The target is a helix-turn-helix domain-containing protein.

Target sequence: MEDWVVRIVFPSTPDALRASKARNDRLALDWKFVERRTGATLVATQTLRRRTASSALAKAARMVEWIQRVAEAEIDPISVSVHPDGTPEQVPELVTLAEIAVQLGVSRQRVQQLSKQTWFPPPVARTKSGPIYTLADAMQLQRVRETKKGNSYGRQSAD

Starting minibinder: STRKERNMAKSLKLAKKLIAALKAAEGEEIYDAVKDVADQIMFVVSMGEYEPAKFMLEQMTPEQLKLLKKFYKEAKAKAQQ

In silico complex, binder last:
Amino acid sequence: MEDWVVRIVFPSTPDALRASKARNDRLALDWKFVERRTGATLVATQTLRRRTASSALAKAARMVEWIQRVAEAEIDPISVSVHPDGTPEQVPELVTLAEIAVQLGVSRQRVQQLSKQTWFPPPVARTKSGPIYTLADAMQLQRVRETKKGNSYGRQSAD
Amino acid sequence: STRKERNMAKSLKLAKKLIAALKAAEGEEIYDAVKDVADQIMFVVSMGEYEPAKFMLEQMTPEQLKLLKKFYKEAKAKAQQ
């Protein structure tokens, strides 16, 4: 018997948002709102105790049906995955410092300064052209900075 | 068909699939197969769908029902924490 983390990703639609707020004692899901450039997603996670990854994944597929039933909506997930508890997520999309700079709307020099801070995510690889980060870490960084800047962004200038 | 009828049909189809997997399971596979049935029973009961739950219970051996009862007690104890 092993512990598995199930991860189910939905597009951030009104139906998925309603599903994320629905309560059912058999679902015990932990929901996170995750922003990306191409849109926002809702990520549901749960730890399962199963003998194999295959068994855990089969339960995850049934959990999608349970979510649809509780929400009274047909909500197709973008992905369904499992991994052993205590391991990192699957290998994600990778980005460079230059791509992080574009994402944050700041100069490459500024991102390089930020990358020296202890709270800045560590790179997952280093190449001849520089450090490589996960897109997930870059998006988490963007969310943290946008939360700190929320007051200024909430007052968009008309142009 | 109505949404309720469609949901019941889906629940019965999954119940038959889980029972088939339980009957095919050998050795340690039985543990996860019984747990899957137990989880499904508890979910469909939570949704007021008792026919699929009854079907699954009627298909289980006495030994499997003993294991299912253990999982039900574990789930109940967790909900009270």
């Amino acid at each position: 018997m092993e512990d598995w983390v199930v991860r189910i990703v939905f597009p951030s639609t009104p139906d998925a948002l309603r599903a994320s707020k629905a309560r059912n004692d058999r679902l015990a899901l932990d929901w996170k709102f995750v922003e990306r450039r191409t849109g926002a997603t809702l990520v549901a996670t749960q730890t399962l105790r199963r003998r194999t990854a295959s068994s855990a994944l089969a339960k995850a597929a049934r959990m999608v049906e349970w979510i649809q039933r509780v929400a009274e909506a047909e909500i197709d997930p973008i992905s369904v995955s499992v991994h052993p508890d205590g391991t990192p997520e699957q290998v994600p999309e990778l980005v460079t410092l230059a791509e992080i700079a574009v994402q944050l709307g700041v100069s490459r020099q500024r991102v390089q300064q930020l990358s020296k801070q202890t709270w800045f995510p560590p790179p997952v690889a280093r190449t001849k052209s520089g450090p490589i980060y996960t897109l997930a870490d870059a998006m988490q960084l963007q969310r943290v900075r946008e939360t700190k800047k929320g007051n200024s962004y909430g007052r968009q200038s008309a142009d | 068909s109505t949404r309720k009828e469609r949901n019941m049909a889906k629940s019965l189809k999954l119940a038959k699939k889980l029972i088939a997997a339980l009957k095919a399971a050998e050795g340690e596979e039985i543990y996860d197969a019984v747990k899957d049935v137990a989880d499904q029973i508890m979910f469909v009961v939570s949704m007021g769908e008792y026919e699929p739950a009854k079907f699954m219970l009627e298909q289980m051996t006495p030994e499997q029902l003993k294991l299912l009862k253990k999982f039900y007690k574990e789930a109940k104890a967790k909900a009270q924490q």

All structures and binding outcomes here are computed predictions, plausible but not measured.

Problem: What does F43Y, in the binder's second helix, do to the starting design?

Solution: The modelled interface deteriorates sharply. Phe43 rests against the target's Trp66 and Val70, whereas the mutant cannot be placed reliably. The added hydroxyl may be hard to accommodate against these nonpolar side chains. The starting design remains the running best.

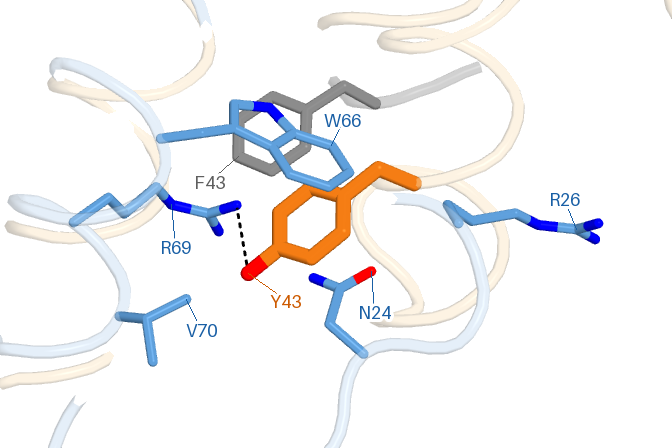
F43Y near the target's Trp66, Arg69 and Val70, with the old side chain gray, the new one orange and target residues blue. In every panel, a dashed line is a polar contact in that particular model; only those that persist from model to model count as bonds in the text.

Problem: How does L18A, in the first helix, fare?

Solution: This mutant is expected to be a weaker binder and is dropped. Leu18 lies against the target's Arg62, which alanine is probably too short to reach, though the mutant's placement is uncertain.

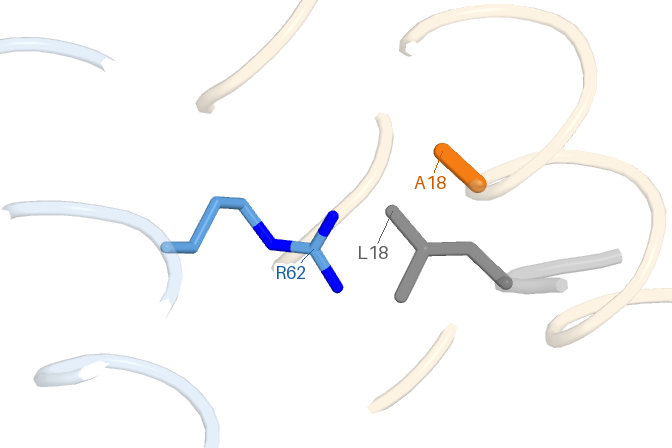
L18A beside the target's Arg62.

Problem: What follows from M47S, in the second helix?

Solution: The modelled interface deteriorates, so Met47 stays. It touches the target's Val70, a nonpolar contact that small, polar serine would presumably lose. No dependable binding geometry emerges to confirm this.

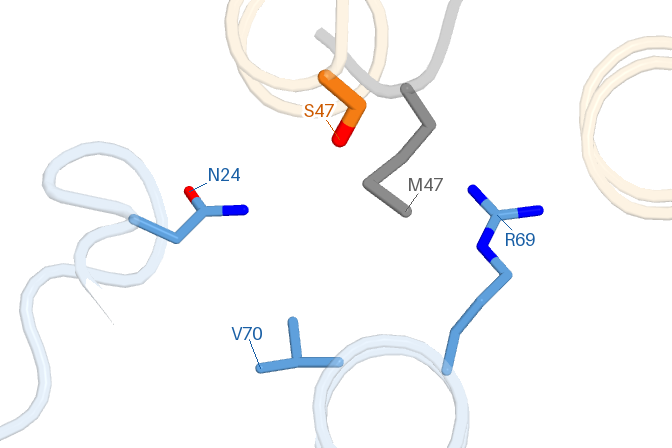
M47S with the target's Asn24, Arg69 and Val70.

Problem: How does L14F, in the first helix, compare?

Solution: A weaker binder is expected, and Leu14 stays. Leucine leans on the target's Arg62, where a rigid ring may fit less well, but the mutant's position on the target is unresolved.

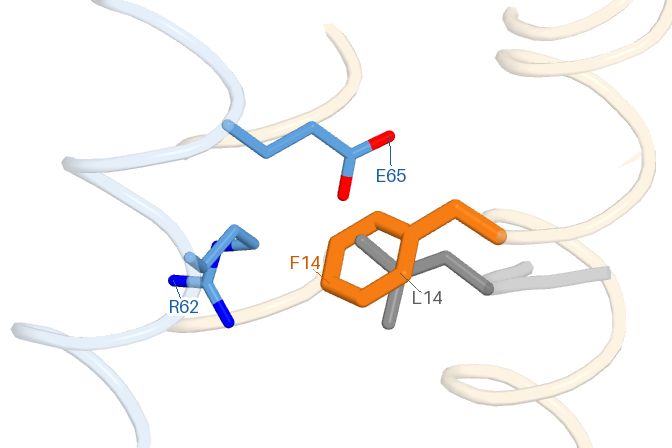
L14F near the target's Arg62 and Glu65.

Problem: What is the effect of A38L, in the second helix?

Solution: The modelled interface improves, making this the running best. Neither alanine nor leucine here touches the target consistently. Elsewhere, the binder's Asp39 gains a salt bridge to the target's Arg26, while Phe43 loses contact with the target's Val70. The benefit may be indirect, perhaps through packing within the binder.

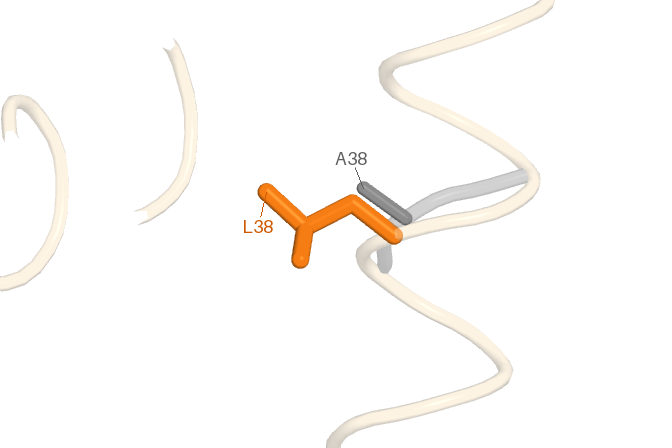
A38L, with no target residue close enough to draw.

Problem: What happens with N7F, in the first helix?

Solution: This mutant is expected to be a much weaker binder and is discarded. Asn7 sits against the target's Arg69. A bulky ring might crowd that arginine, although the mutant gives no trustworthy arrangement to inspect.

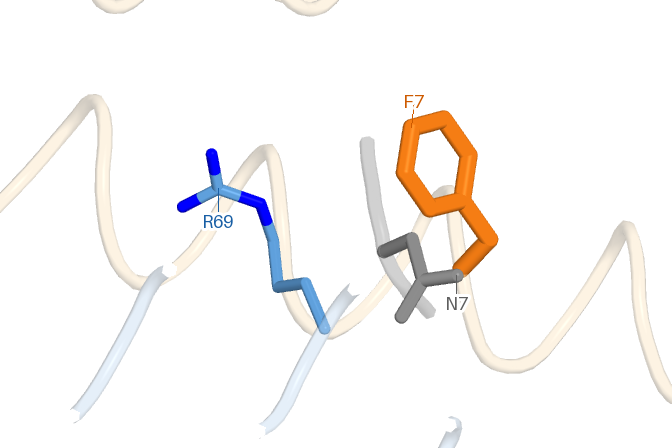
N7F beside the target's Arg69.

Problem: Where does D39Y, in the second helix, lead?

Solution: The modelled interface deteriorates greatly, so Asp39 stays. It forms salt bridges with the target's Arg26, Arg50 and Lys59 and touches Trp66. The mutant has no reliable placement, plausibly because tyrosine removes the negative charge that suits this basic patch while adding bulk.

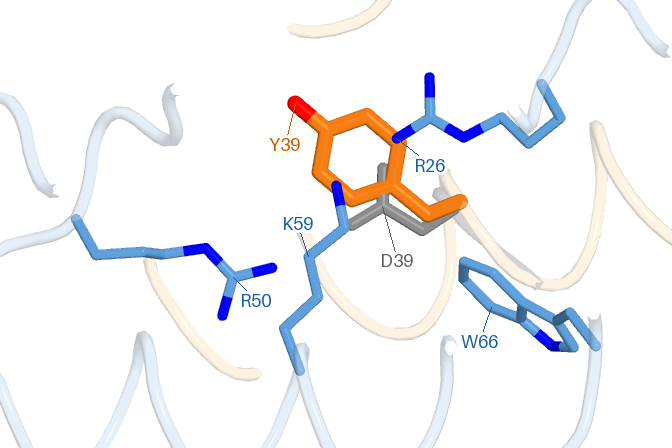
D39Y laid onto the earlier design's pose, with the target's Arg26, Arg50, Lys59 and Trp66.

Problem: How does K35L, also in the second helix, fare?

Solution: A much stronger binder is expected, and it becomes the running best. Lys35 hydrogen-bonds to the backbone of the target's Arg49; leucine instead lies against the target's Arg50. The binder's Asn7 gains a hydrogen bond to Arg69, Ser46 a contact with Arg26, and Glu74 a salt bridge to Arg49, while Asp39 loses its bridge to Arg26. Removing a positive charge near arginines may help, but with so many shifts the cause is uncertain.

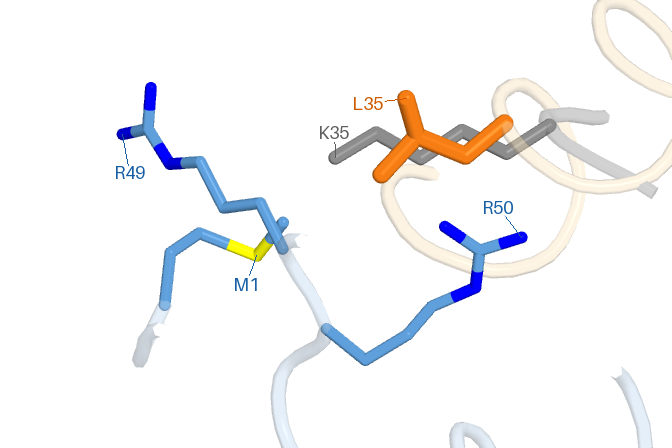
K35L with the target's Met1, Arg49 and Arg50.

Problem: What does R3A, early in the first helix, do?

Solution: The modelled interface is about as good as before, and Arg3 stays. Alanine gives up arginine's salt bridge to the target's Glu72 and makes no lasting contact, suggesting that this pairing contributes little.

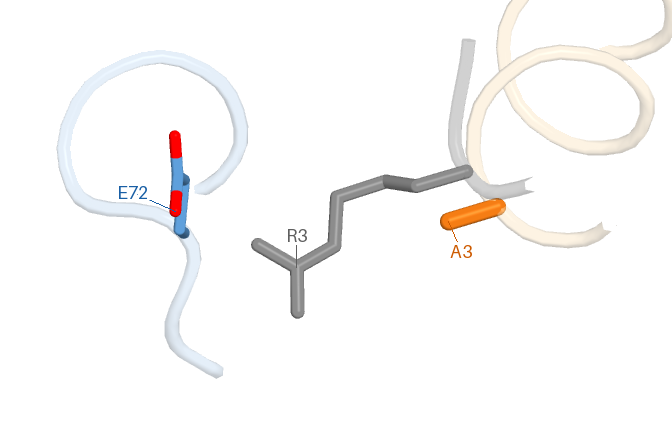
R3A near the target's Glu72.

Problem: What comes of M47Y, in the second helix?

Solution: The mutant is expected to be a weaker binder and is set aside. Met47 only grazes the target's Arg69 and Val70, while tyrosine settles against Arg69. That closer contact does not explain the decline. Since serine also fares worse, flexible, nonpolar methionine may simply fit this position better.

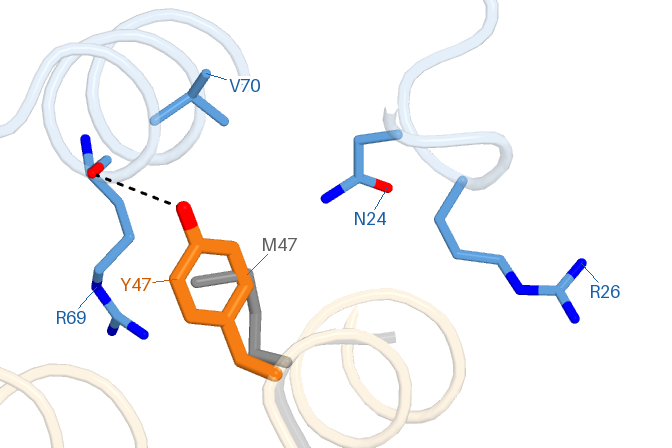
M47Y with the target's Arg26, Arg69 and Val70.

Problem: How does Q40L, in the second helix, compare?

Solution: The modelled interface improves, and the change joins the running best. Gln40 hydrogen-bonds to the target's Trp66, whereas leucine nestles against it, probably a better match for the broad aromatic ring. Meanwhile, the binder's Asn7 now hydrogen-bonds to the target's Arg69 through a backbone atom instead, and Asp36 loses its close packing with the target's Arg62.

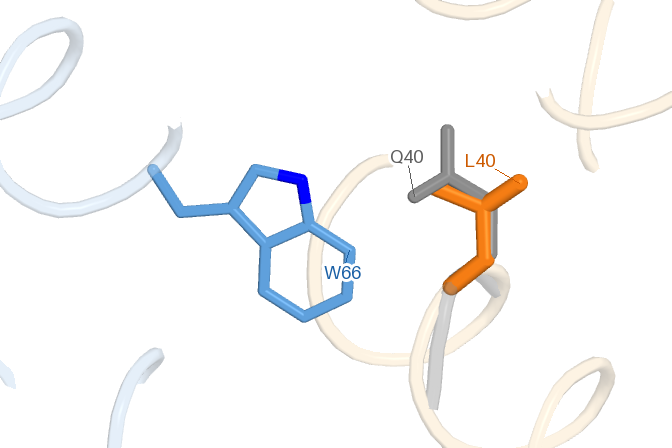
Q40L beside the target's Trp66.

Problem: What is the result of K10H, in the first helix?

Solution: Expected binding is essentially unchanged, so Lys10 stays. Lysine just brushes the target's Glu65 and Arg69. Histidine hydrogen-bonds to Glu65, but the backbone hydrogen bond between the binder's Asn7 and Arg69 disappears, possibly cancelling any gain.

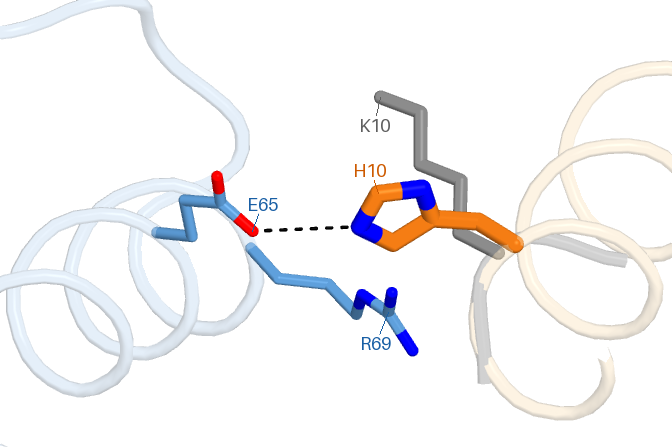
K10H with the target's Glu65 and Arg69.

Problem: What happens with F43M, in the second helix?

Solution: The modelled interface deteriorates severely, and Phe43 is kept. Its ring now meets the target's Leu27, Trp66 and Arg69; methionine trades Arg69 for Arg26. The binder's Met42 and Met47 gain contacts with Arg26 and Trp66, respectively, but Asp39 leaves Trp66, and the backbone hydrogen bonds linking Asn7 to Arg69 and Ser46 to Arg26 vanish. Together with the tyrosine result, this suggests that the site prefers a flat, wholly nonpolar ring.

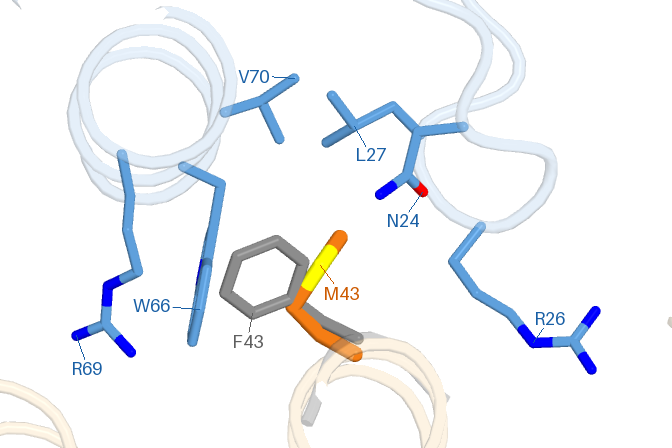
F43M among the target's Arg26, Leu27, Trp66 and Arg69.

Problem: How does K10Y, in the first helix, fare?

Solution: The modelled interface holds roughly level, and the change is not adopted. Where lysine skims the target's Glu65 and Arg69, tyrosine reaches Trp66. The binder's Tyr31 also meets the target's Arg51, but Asn7 and Ser46 lose their backbone hydrogen bonds to the target. Position 10 appears tolerant.

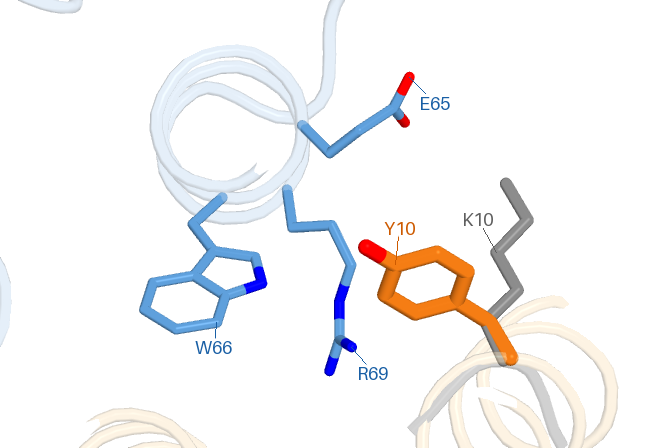
K10Y with the target's Glu65, Trp66 and Arg69.

Problem: What does S46A, in the second helix, do?

Solution: Neither a stronger nor a weaker binder is expected, so Ser46 stays. Alanine still touches the target's Arg26 but lacks the backbone hydrogen bond to it, which therefore seems dispensable.

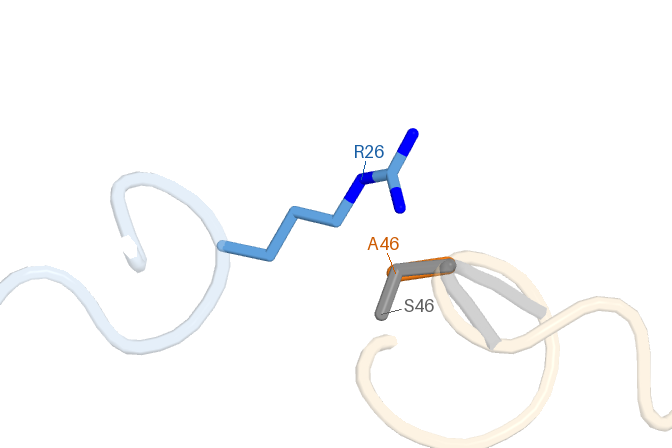
S46A beside the target's Arg26.

Problem: What follows from L35K, which restores the original residue?

Solution: The modelled interface is little changed, and Leu35 is retained. Lysine keeps leucine's contact with the target's Arg50 and regains the hydrogen bond to Arg49's backbone, while the binder's Ser46 loses its bond to the target's Arg26. The contacts do not explain why undoing a large gain costs so little. Leu40 is now present, so leucine's advantage at 35 may depend on context.

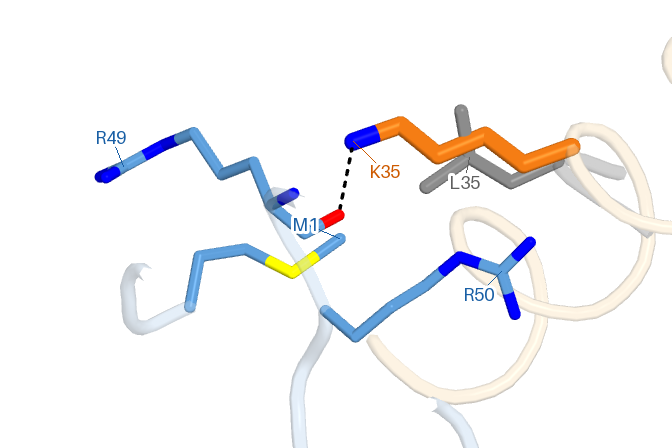
L35K with the target's Met1, Arg49 and Arg50.

The best design overall is K35L/A38L/Q40L, which has a confidently modelled interface and is expected to be a much stronger binder than the starting design.

Final sequence: STRKERNMAKSLKLAKKLIAALKAAEGEEIYDAVLDVLDLIMFVVSMGEYEPAKFMLEQMTPEQLKLLKKFYKEAKAKAQQ

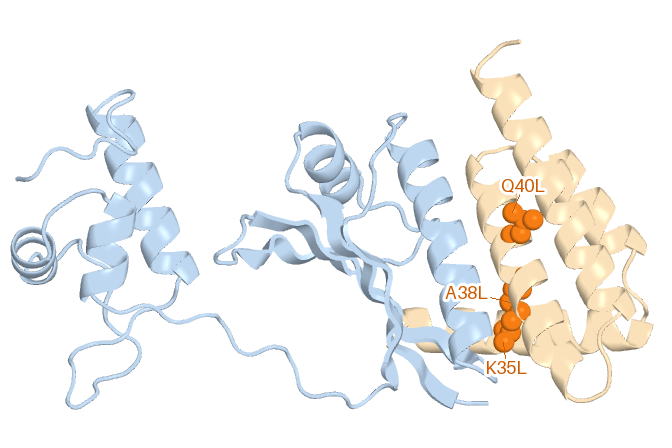
The final complex, with the target pale blue, the binder pale orange and the side chains that differ from the start as orange spheres.

Against this arginine-rich target, the predictions favor acidic residues beside a nonpolar core on the binder's second helix. Asp39 pairs with the target's Arg50 and Lys59, and tyrosine is a poor substitute. The binder's Asp36 pairs with Arg50 and Arg62, Glu49 pairs with Arg69, and Asp32 hydrogen-bonds to Ser55 and Arg51's backbone, though none of these was varied. The target's Trp66 is best served by leucine at 40 and phenylalanine at 43. Leucine is also favored at 38, apparently indirectly, and less certainly at 35.

On the first helix, the predictions favor small, polar Asn7 by the target's Arg69 and leucines at 14 and 18. Binder positions 3, 10 and 46 tolerate the changes tried. The choices to avoid are aromatic rings at 7, 14, 39 and 47, alanine at 18, serine at 47, and tyrosine or methionine at 43.